# Mutating a minibinder against a sigma-70 region 2 protein

The target is an RNA polymerase sigma-70 region 2 domain-containing protein from Niastella vici, or possibly one domain of it.

Target sequence: MDLTDEIYMKEVQNGRLEAMAVLFDRYQVRMYNYFFKLSFDASQSEDLTQQLFIRALHYRNSFRPEQGHVKTWLYRMAVNLHIDHMKRQAKYRMTVMPLDDVHGEVVEMTTSNFTEAVGFVTHHFGNNLD

The binding site is mostly helical, mixing hydrophobic side chains with polar and acidic ones. An 89-residue minibinder meets it with three helices.

Starting binder: MSEETERRLREILDGFKAQIRSIARTGSEKKLDKFLAKLAETVKNMSPGTAKRLLELIVRYQQFERILHLYRKMEGIEDEDEDEDEDED

This is the structural model for those sequences.
């Protein structure tokens, strides 16, 4: 229910950032699909979804339960993020966050690298169970 | 997926969470290799469907832990909290 979202968001505001995991689980596919419908680019949609939840953590104190539900707040943030991304796409590299502005220091363990490694192991051993 | 199988997969995930957090925070190849070895043993007797569900749970948890790590790094909280430390060699 929407009240359940607000409870977890209040915990995030109080410093328990791990409570955002519940909102991530609940909304990440919806946000991915939102971005995908706008661009039809899977990689960009994954990146924007990640950026959305980083932004949600950063601006967590801007949520006011008396002004609306967490869902509405997240979708408004997603719209603004998409607009920001479109404005910067012609001038920017694929990442806007400071985390990716260091070209000489590529993070060796990204979410994509982890997912590939886990997928390889899981797929490989599924084939060996025969 | 049966409710019992889903519950057991969540228990298995719980047993991996500390390793996944450490990998997400440090990017350590040594910790990744150790985790992958344990994962391979864990999925060895699973059906492909069950193993795929466990993969989804692991990836989703790692995705969020990576988000949290990146956020903390951006805010200037770049280390500590890795709650463990080294590999057992």

All structures and binding effects described here are computed predictions, not measurements. Each candidate is made from, and compared with, the parent sequence: the best design so far.

## L70K+Y71W

Does L70K+Y71W leave binding unchanged? Prediction: no, binding goes down.

On binder helix 3, Leu70 rests against target Gln50 and Ile54, while Tyr71 touches target Leu17, Leu57 and His58 and hydrogen-bonds to target Arg60. A charge and a larger ring may fit poorly here, but the candidate's placement is too uncertain to tell.

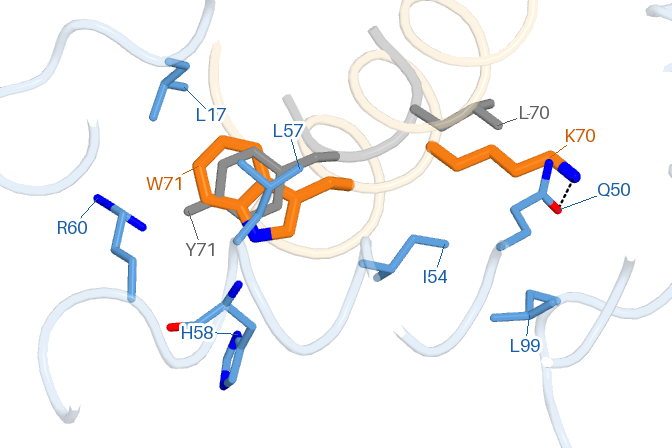
L70K+Y71W near target Ile54, His58 and Arg60, with old side chains gray, new ones orange and target residues blue. Each close-up shows one of several predicted models, with close polar atoms joined by dashes; the description keeps to bonds found in a majority of the models.

## L55A

True or false: L55A strengthens binding to the target. Prediction: false; binding is essentially unchanged.

Leu55, on binder helix 3, contacts target Val118, Gly119 and Thr122. Alanine reaches only Thr122, but binder Leu39 and Val43 now touch that threonine too, perhaps compensating.

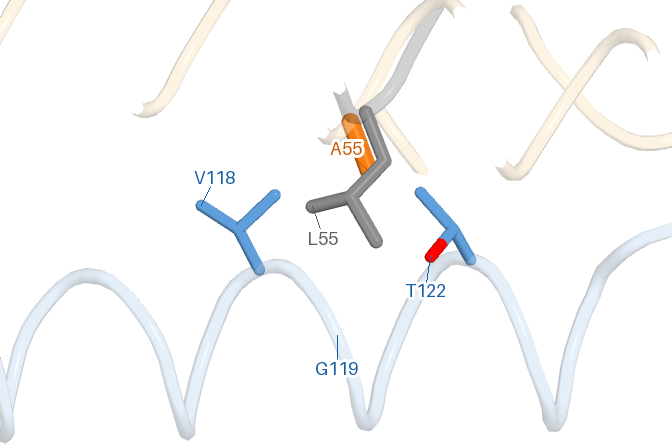
L55A beside target Val118, Gly119 and Thr122.

## L70F+Y71L

How does L70F+Y71L look for binding? Prediction: poor; binding deteriorates.

Both replacements are hydrophobic, but leucine cannot make tyrosine's hydrogen bond to target Arg60. Greasiness alone seems insufficient, though there is no reliable model of the new contacts.

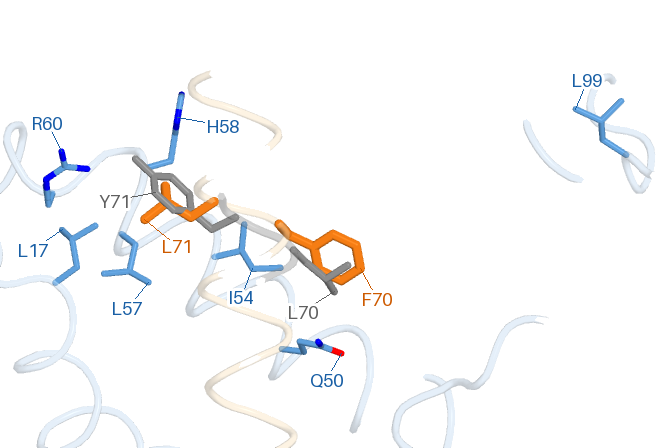
L70F+Y71L near target Gln50, Ile54 and Arg60.

## F64E+Y71S

Does the F64E+Y71S variant enhance binding? Prediction: no, it reduces binding.

Phe64, on binder helix 3, nestles among target Glu18, Met20, Ala21 and Phe24. Removing two aromatic rings and placing an acid near Glu18 could both hurt, although this candidate cannot be positioned with confidence.

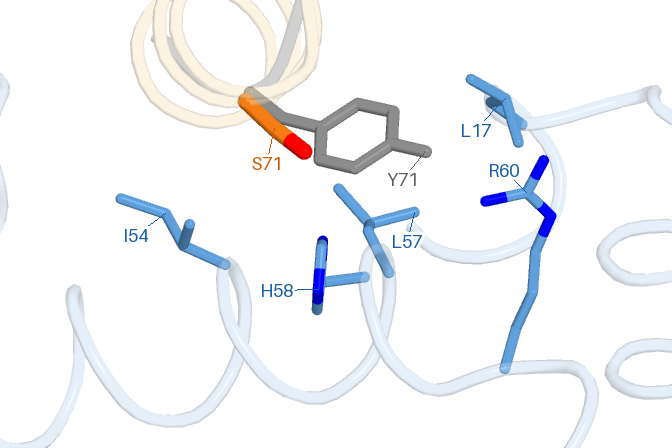
Y71S overlaid on the parent pose, near target Leu17, Leu57 and His58.

## L36E

Does L36E leave binding unchanged? Prediction: no, binding goes up.

On binder helix 2, Leu36 touches target Ala117, Val118 and Val121. Glutamate keeps only Val121, while binder Leu32 picks up target Ala117 and binder Phe35 picks up target Val118. No salt bridge appears, so the benefit may come from this repacking. L36E joins the parent sequence.

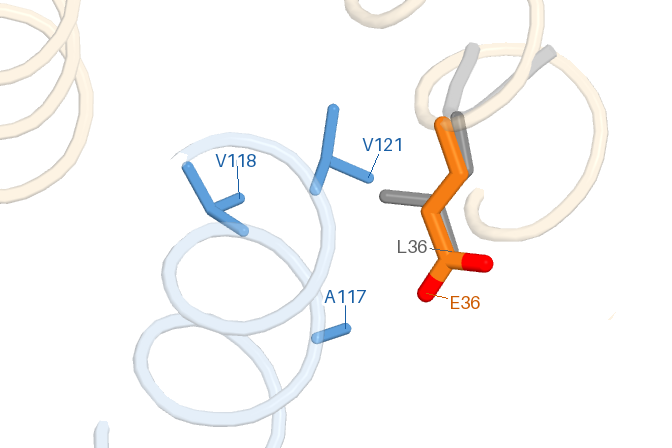
L36E beside target Ala117, Val118 and Val121.

## R60S+Q63R

True or false: R60S+Q63R strengthens binding. Prediction: true, binding improves greatly.

On helix 3, binder Arg60 lies against target Phe24 and forms a salt bridge with target Asp25. Serine instead hydrogen-bonds to target Asp25 and Gln28. Binder Arg63 keeps glutamine's contact with Phe24, leaves target Thr111 and also bonds to Gln28.

The binder shifts, pairing its Arg53 with target Asp25 and its Arg10 with target Val22. Some packing on target Phe114 disappears, and binder Glu6 approaches the like-charged Asp25. The new polar network plausibly outweighs these costs. Both mutations carry forward, sharing the credit.

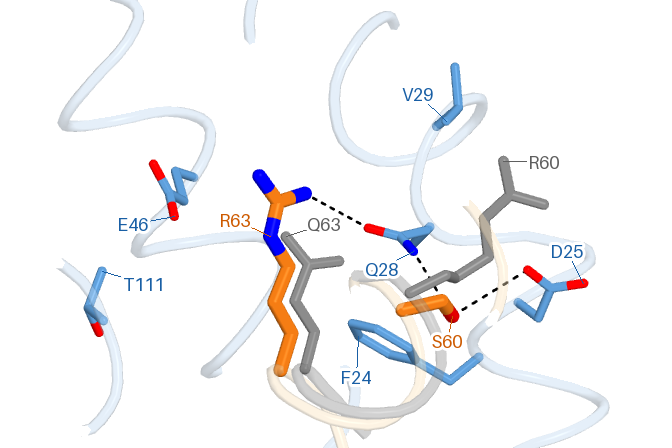
R60S+Q63R near target Phe24, Asp25 and Gln28.

## K44I+I58L

How does K44I+I58L look for binding? Prediction: very poor; binding deteriorates sharply.

Lys44 on binder helix 2 grazes target Phe125, and Ile58 on helix 3 leans on target Phe114. Neither replacement holds a contact. Leucine's different branching may spoil the fit, but losing the lysine could matter too.

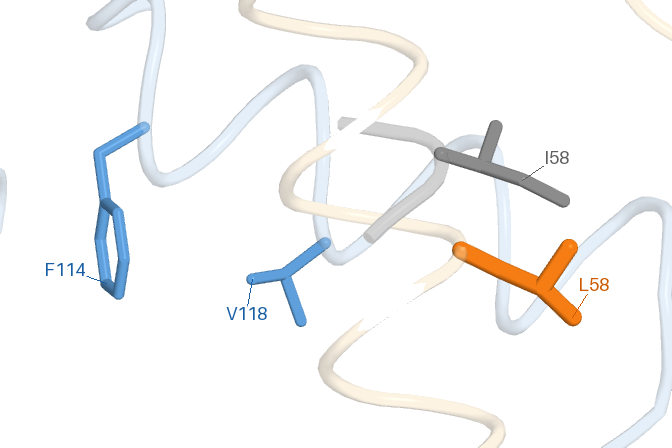
I58L near target Phe114 and Val118.

## R66K+L70Q

Does the R66K+L70Q variant enhance binding? Prediction: no, binding is about the same.

In the parent sequence, neither helix 3 residue grips the target firmly. Binder Lys66 now hydrogen-bonds to target Thr111, while Gln70 bonds to target Gln50 and touches Ile54. These bonds may merely replace bonds to water. Neither mutation is kept.

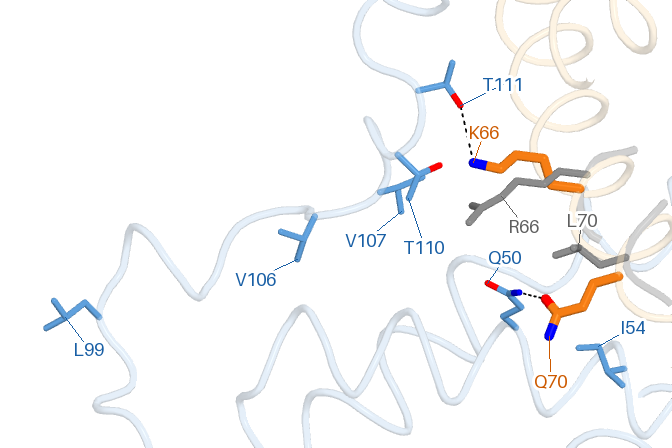
R66K+L70Q near target Gln50, Ile54 and Thr111.

## T50N+Q62R

Does T50N+Q62R leave binding unchanged? Prediction: no, binding goes up.

On binder helix 3, Gln62 contacts target Phe114. With the binder repositioned, Arg62 lies against target Phe125 and hydrogen-bonds to the backbone of target Asn128, roles that suit its long stem and polar tip. Binder position 50 makes no lasting contact before or after, but could contribute indirectly. Both mutations join the parent sequence.

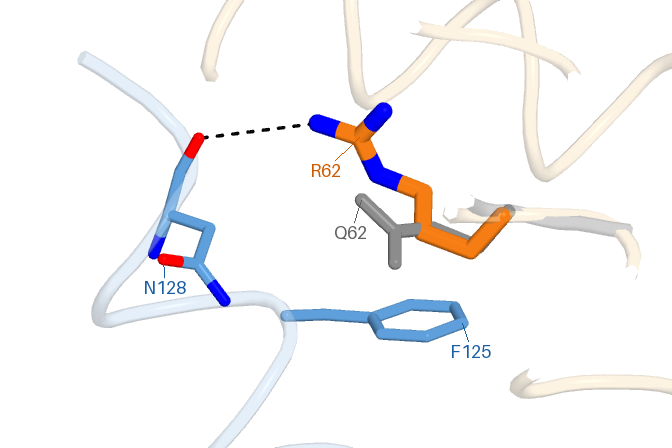
Q62R near target Phe125 and Asn128, with the old binder overlaid on the new pose.

## R63G

True or false: R63G strengthens binding. Prediction: false; binding gets much weaker.

Glycine removes the binder side chain that meets target Phe24 and Gln28, and it may also loosen helix 3. This single mutation points to the importance of position 63, though without a trustworthy pose the cause remains uncertain.

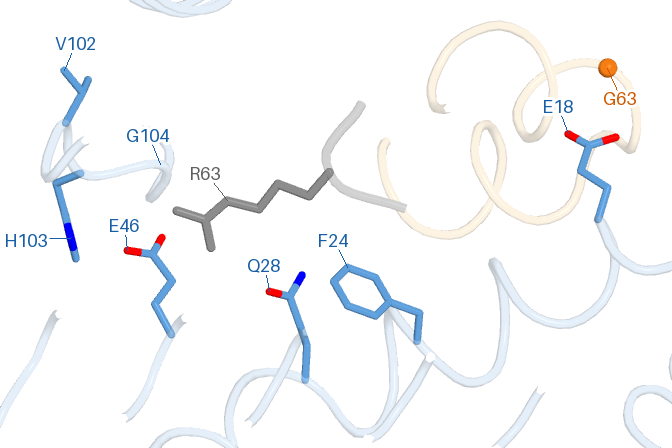
R63G overlaid on the parent pose, near target Phe24 and Gln28.

## L39A

How does L39A look for binding? Prediction: very poor; binding falls steeply.

Leu39, on binder helix 2, presses against target Val118. Alanine loses that contact and the binder moves, suggesting that leucine's reach helps seat this helix.

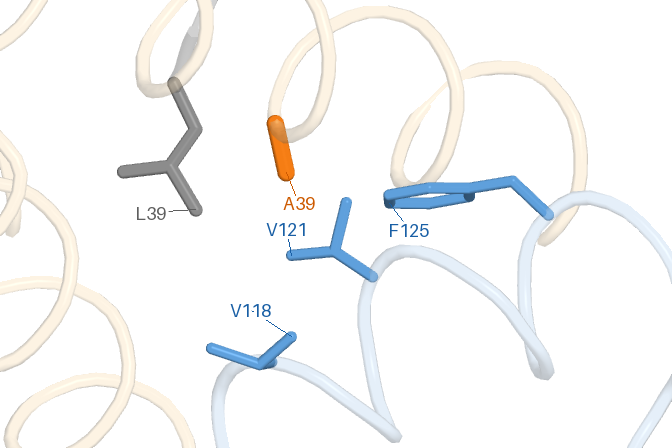
L39A near target Val118, Val121 and Phe125.

## K44R+R66M

Does the K44R+R66M variant enhance binding? Prediction: no, it reduces binding.

Binder position 44 has no stable contact with either side chain, and Met66 loses only arginine's glancing touch on target Asn128. The contacts do not explain the decline.

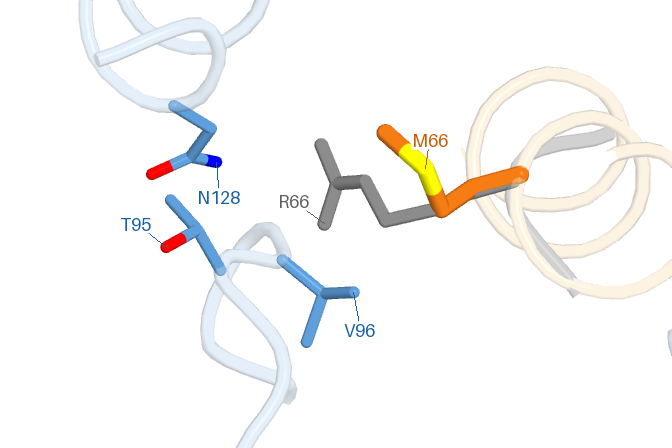
R66M near target Thr95, Val96 and Asn128.

## L68V+R72I

Does L68V+R72I leave binding unchanged? Prediction: no, binding goes far down.

On binder helix 3, Leu68 sits against target Leu17 and Glu18, whereas valine only brushes target Leu57. Binder Ile72 loses arginine's faint contact with Leu17. The binder shifts, giving up packing on target Val22 and Asp25. Two beta-branched replacements may both shorten its reach and strain the helix.

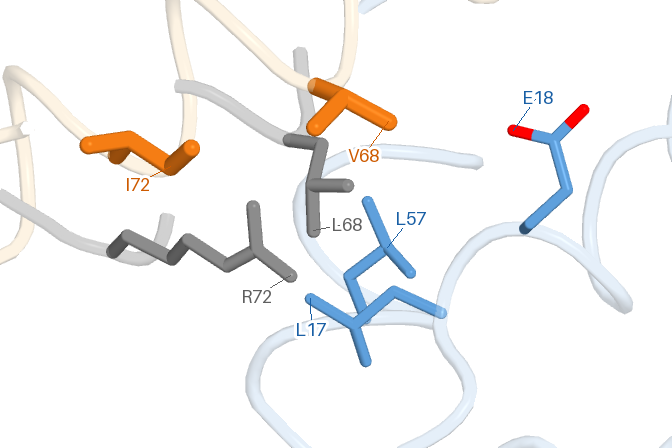
L68V+R72I near target Leu17, Glu18 and Leu57.

## R62Y+E75L

True or false: R62Y+E75L strengthens binding. Prediction: false; binding gets far weaker.

Binder Tyr62 trades arginine's contacts with target Phe125 and Asn128 for Thr111 and Phe114. Further along helix 3, Leu75 cannot keep glutamate's hydrogen bond to target His58. The binder moves, and its Arg53 loses the salt bridge to target Asp25. New hydrophobic contacts apparently fail to repay these polar losses.

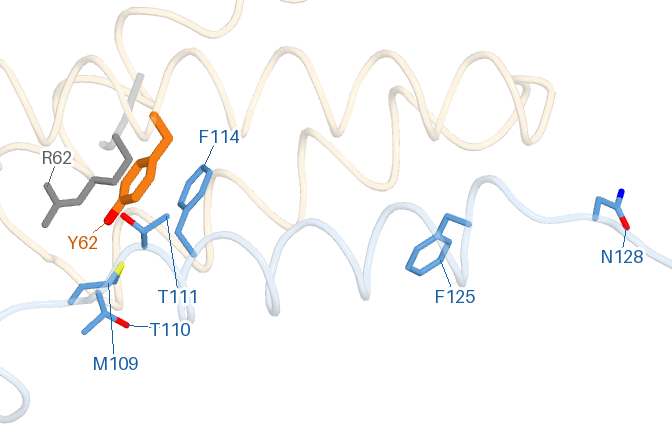
R62Y near target Thr111, Phe114, Phe125 and Asn128.

## L39F+Y61F

How does L39F+Y61F look for binding? Prediction: very poor; binding deteriorates greatly.

Binder Phe39 loses leucine's hold on target Val118 and only skims Phe125. On helix 3, binder Phe61 lacks tyrosine's hydroxyl and loses both the hydrogen bond and the packing with target Glu18. Extra bulk, the missing bond or both could explain the accompanying change of pose.

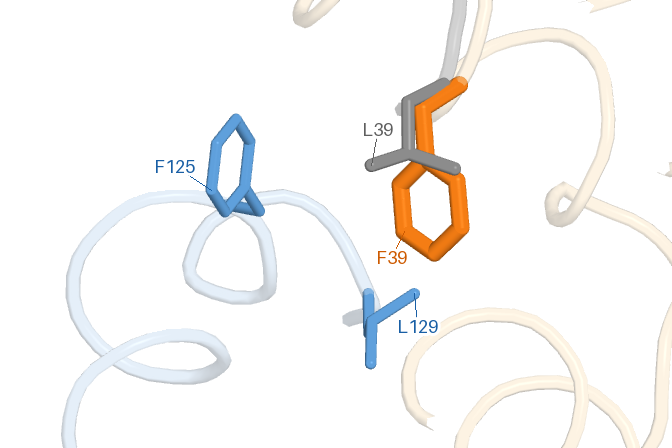
L39F near target Phe125 and Leu129, with the old binder overlaid on the new pose.

## R62N+L68K

Does the R62N+L68K variant enhance binding? Prediction: no, it greatly reduces binding.

Binder Asn62 still touches target Phe125 but loses the bond to Asn128, probably because it is shorter. Binder Lys68 only grazes target Leu17 and Glu18, with no salt bridge to offset leucine's lost packing. Either mutation could be responsible.

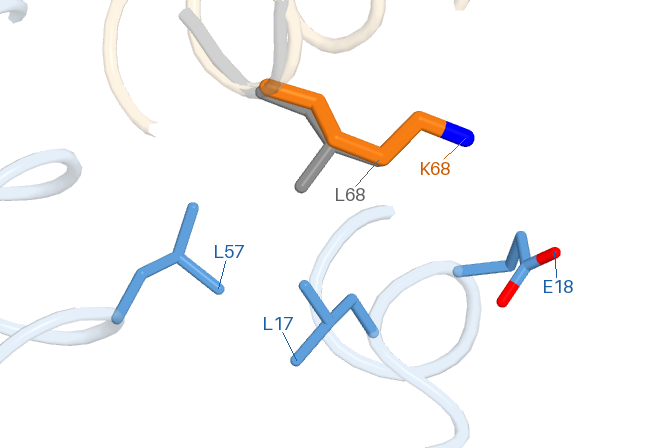
L68K near target Leu17, Glu18 and Leu57.

## What this target wants

The best design carries L36E+T50N+R60S+Q62R+Q63R. It is predicted to bind far better than the starting binder, with a confidently modelled interface.

Final binder: MSEETERRLREILDGFKAQIRSIARTGSEKKLDKFEAKLAETVKNMSPGNAKRLLELIVSYRRFERILHLYRKMEGIEDEDEDEDEDED

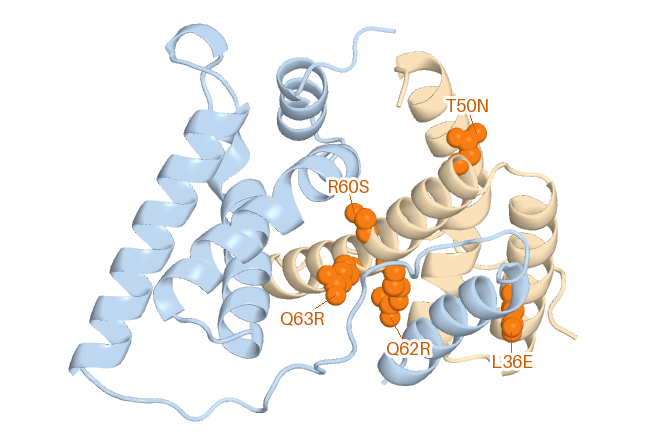
The final complex, with the target pale blue, the binder pale orange and mutated side chains as orange spheres.

The predictions favor large hydrophobic side chains along binder helix 3: Phe64 and Ile67 against target Phe24, and Leu68 and Tyr71 against target Leu17. On helix 2, they favor a medium-sized aliphatic residue, Leu39, against target Val118, with Glu36 alongside.

Around this core, they favor well-placed polar groups. Binder Ser60 and Arg63 share target Gln28, binder Arg10 and Arg53 pair with target Asp25, and the long binder Arg62 spans target Phe125 and Asn128. Hydrogen bonds from binder Tyr61 to target Glu18 and binder Glu75 to target His58 also look worth keeping.

The clearest things to avoid are alanine at binder position 39 and glycine at 63, each predicted to be very costly on its own. Replacing binder Ile58, Tyr61, Arg62, Phe64, Leu68, Tyr71 or Glu75 also looks risky, though that evidence comes only from paired mutations.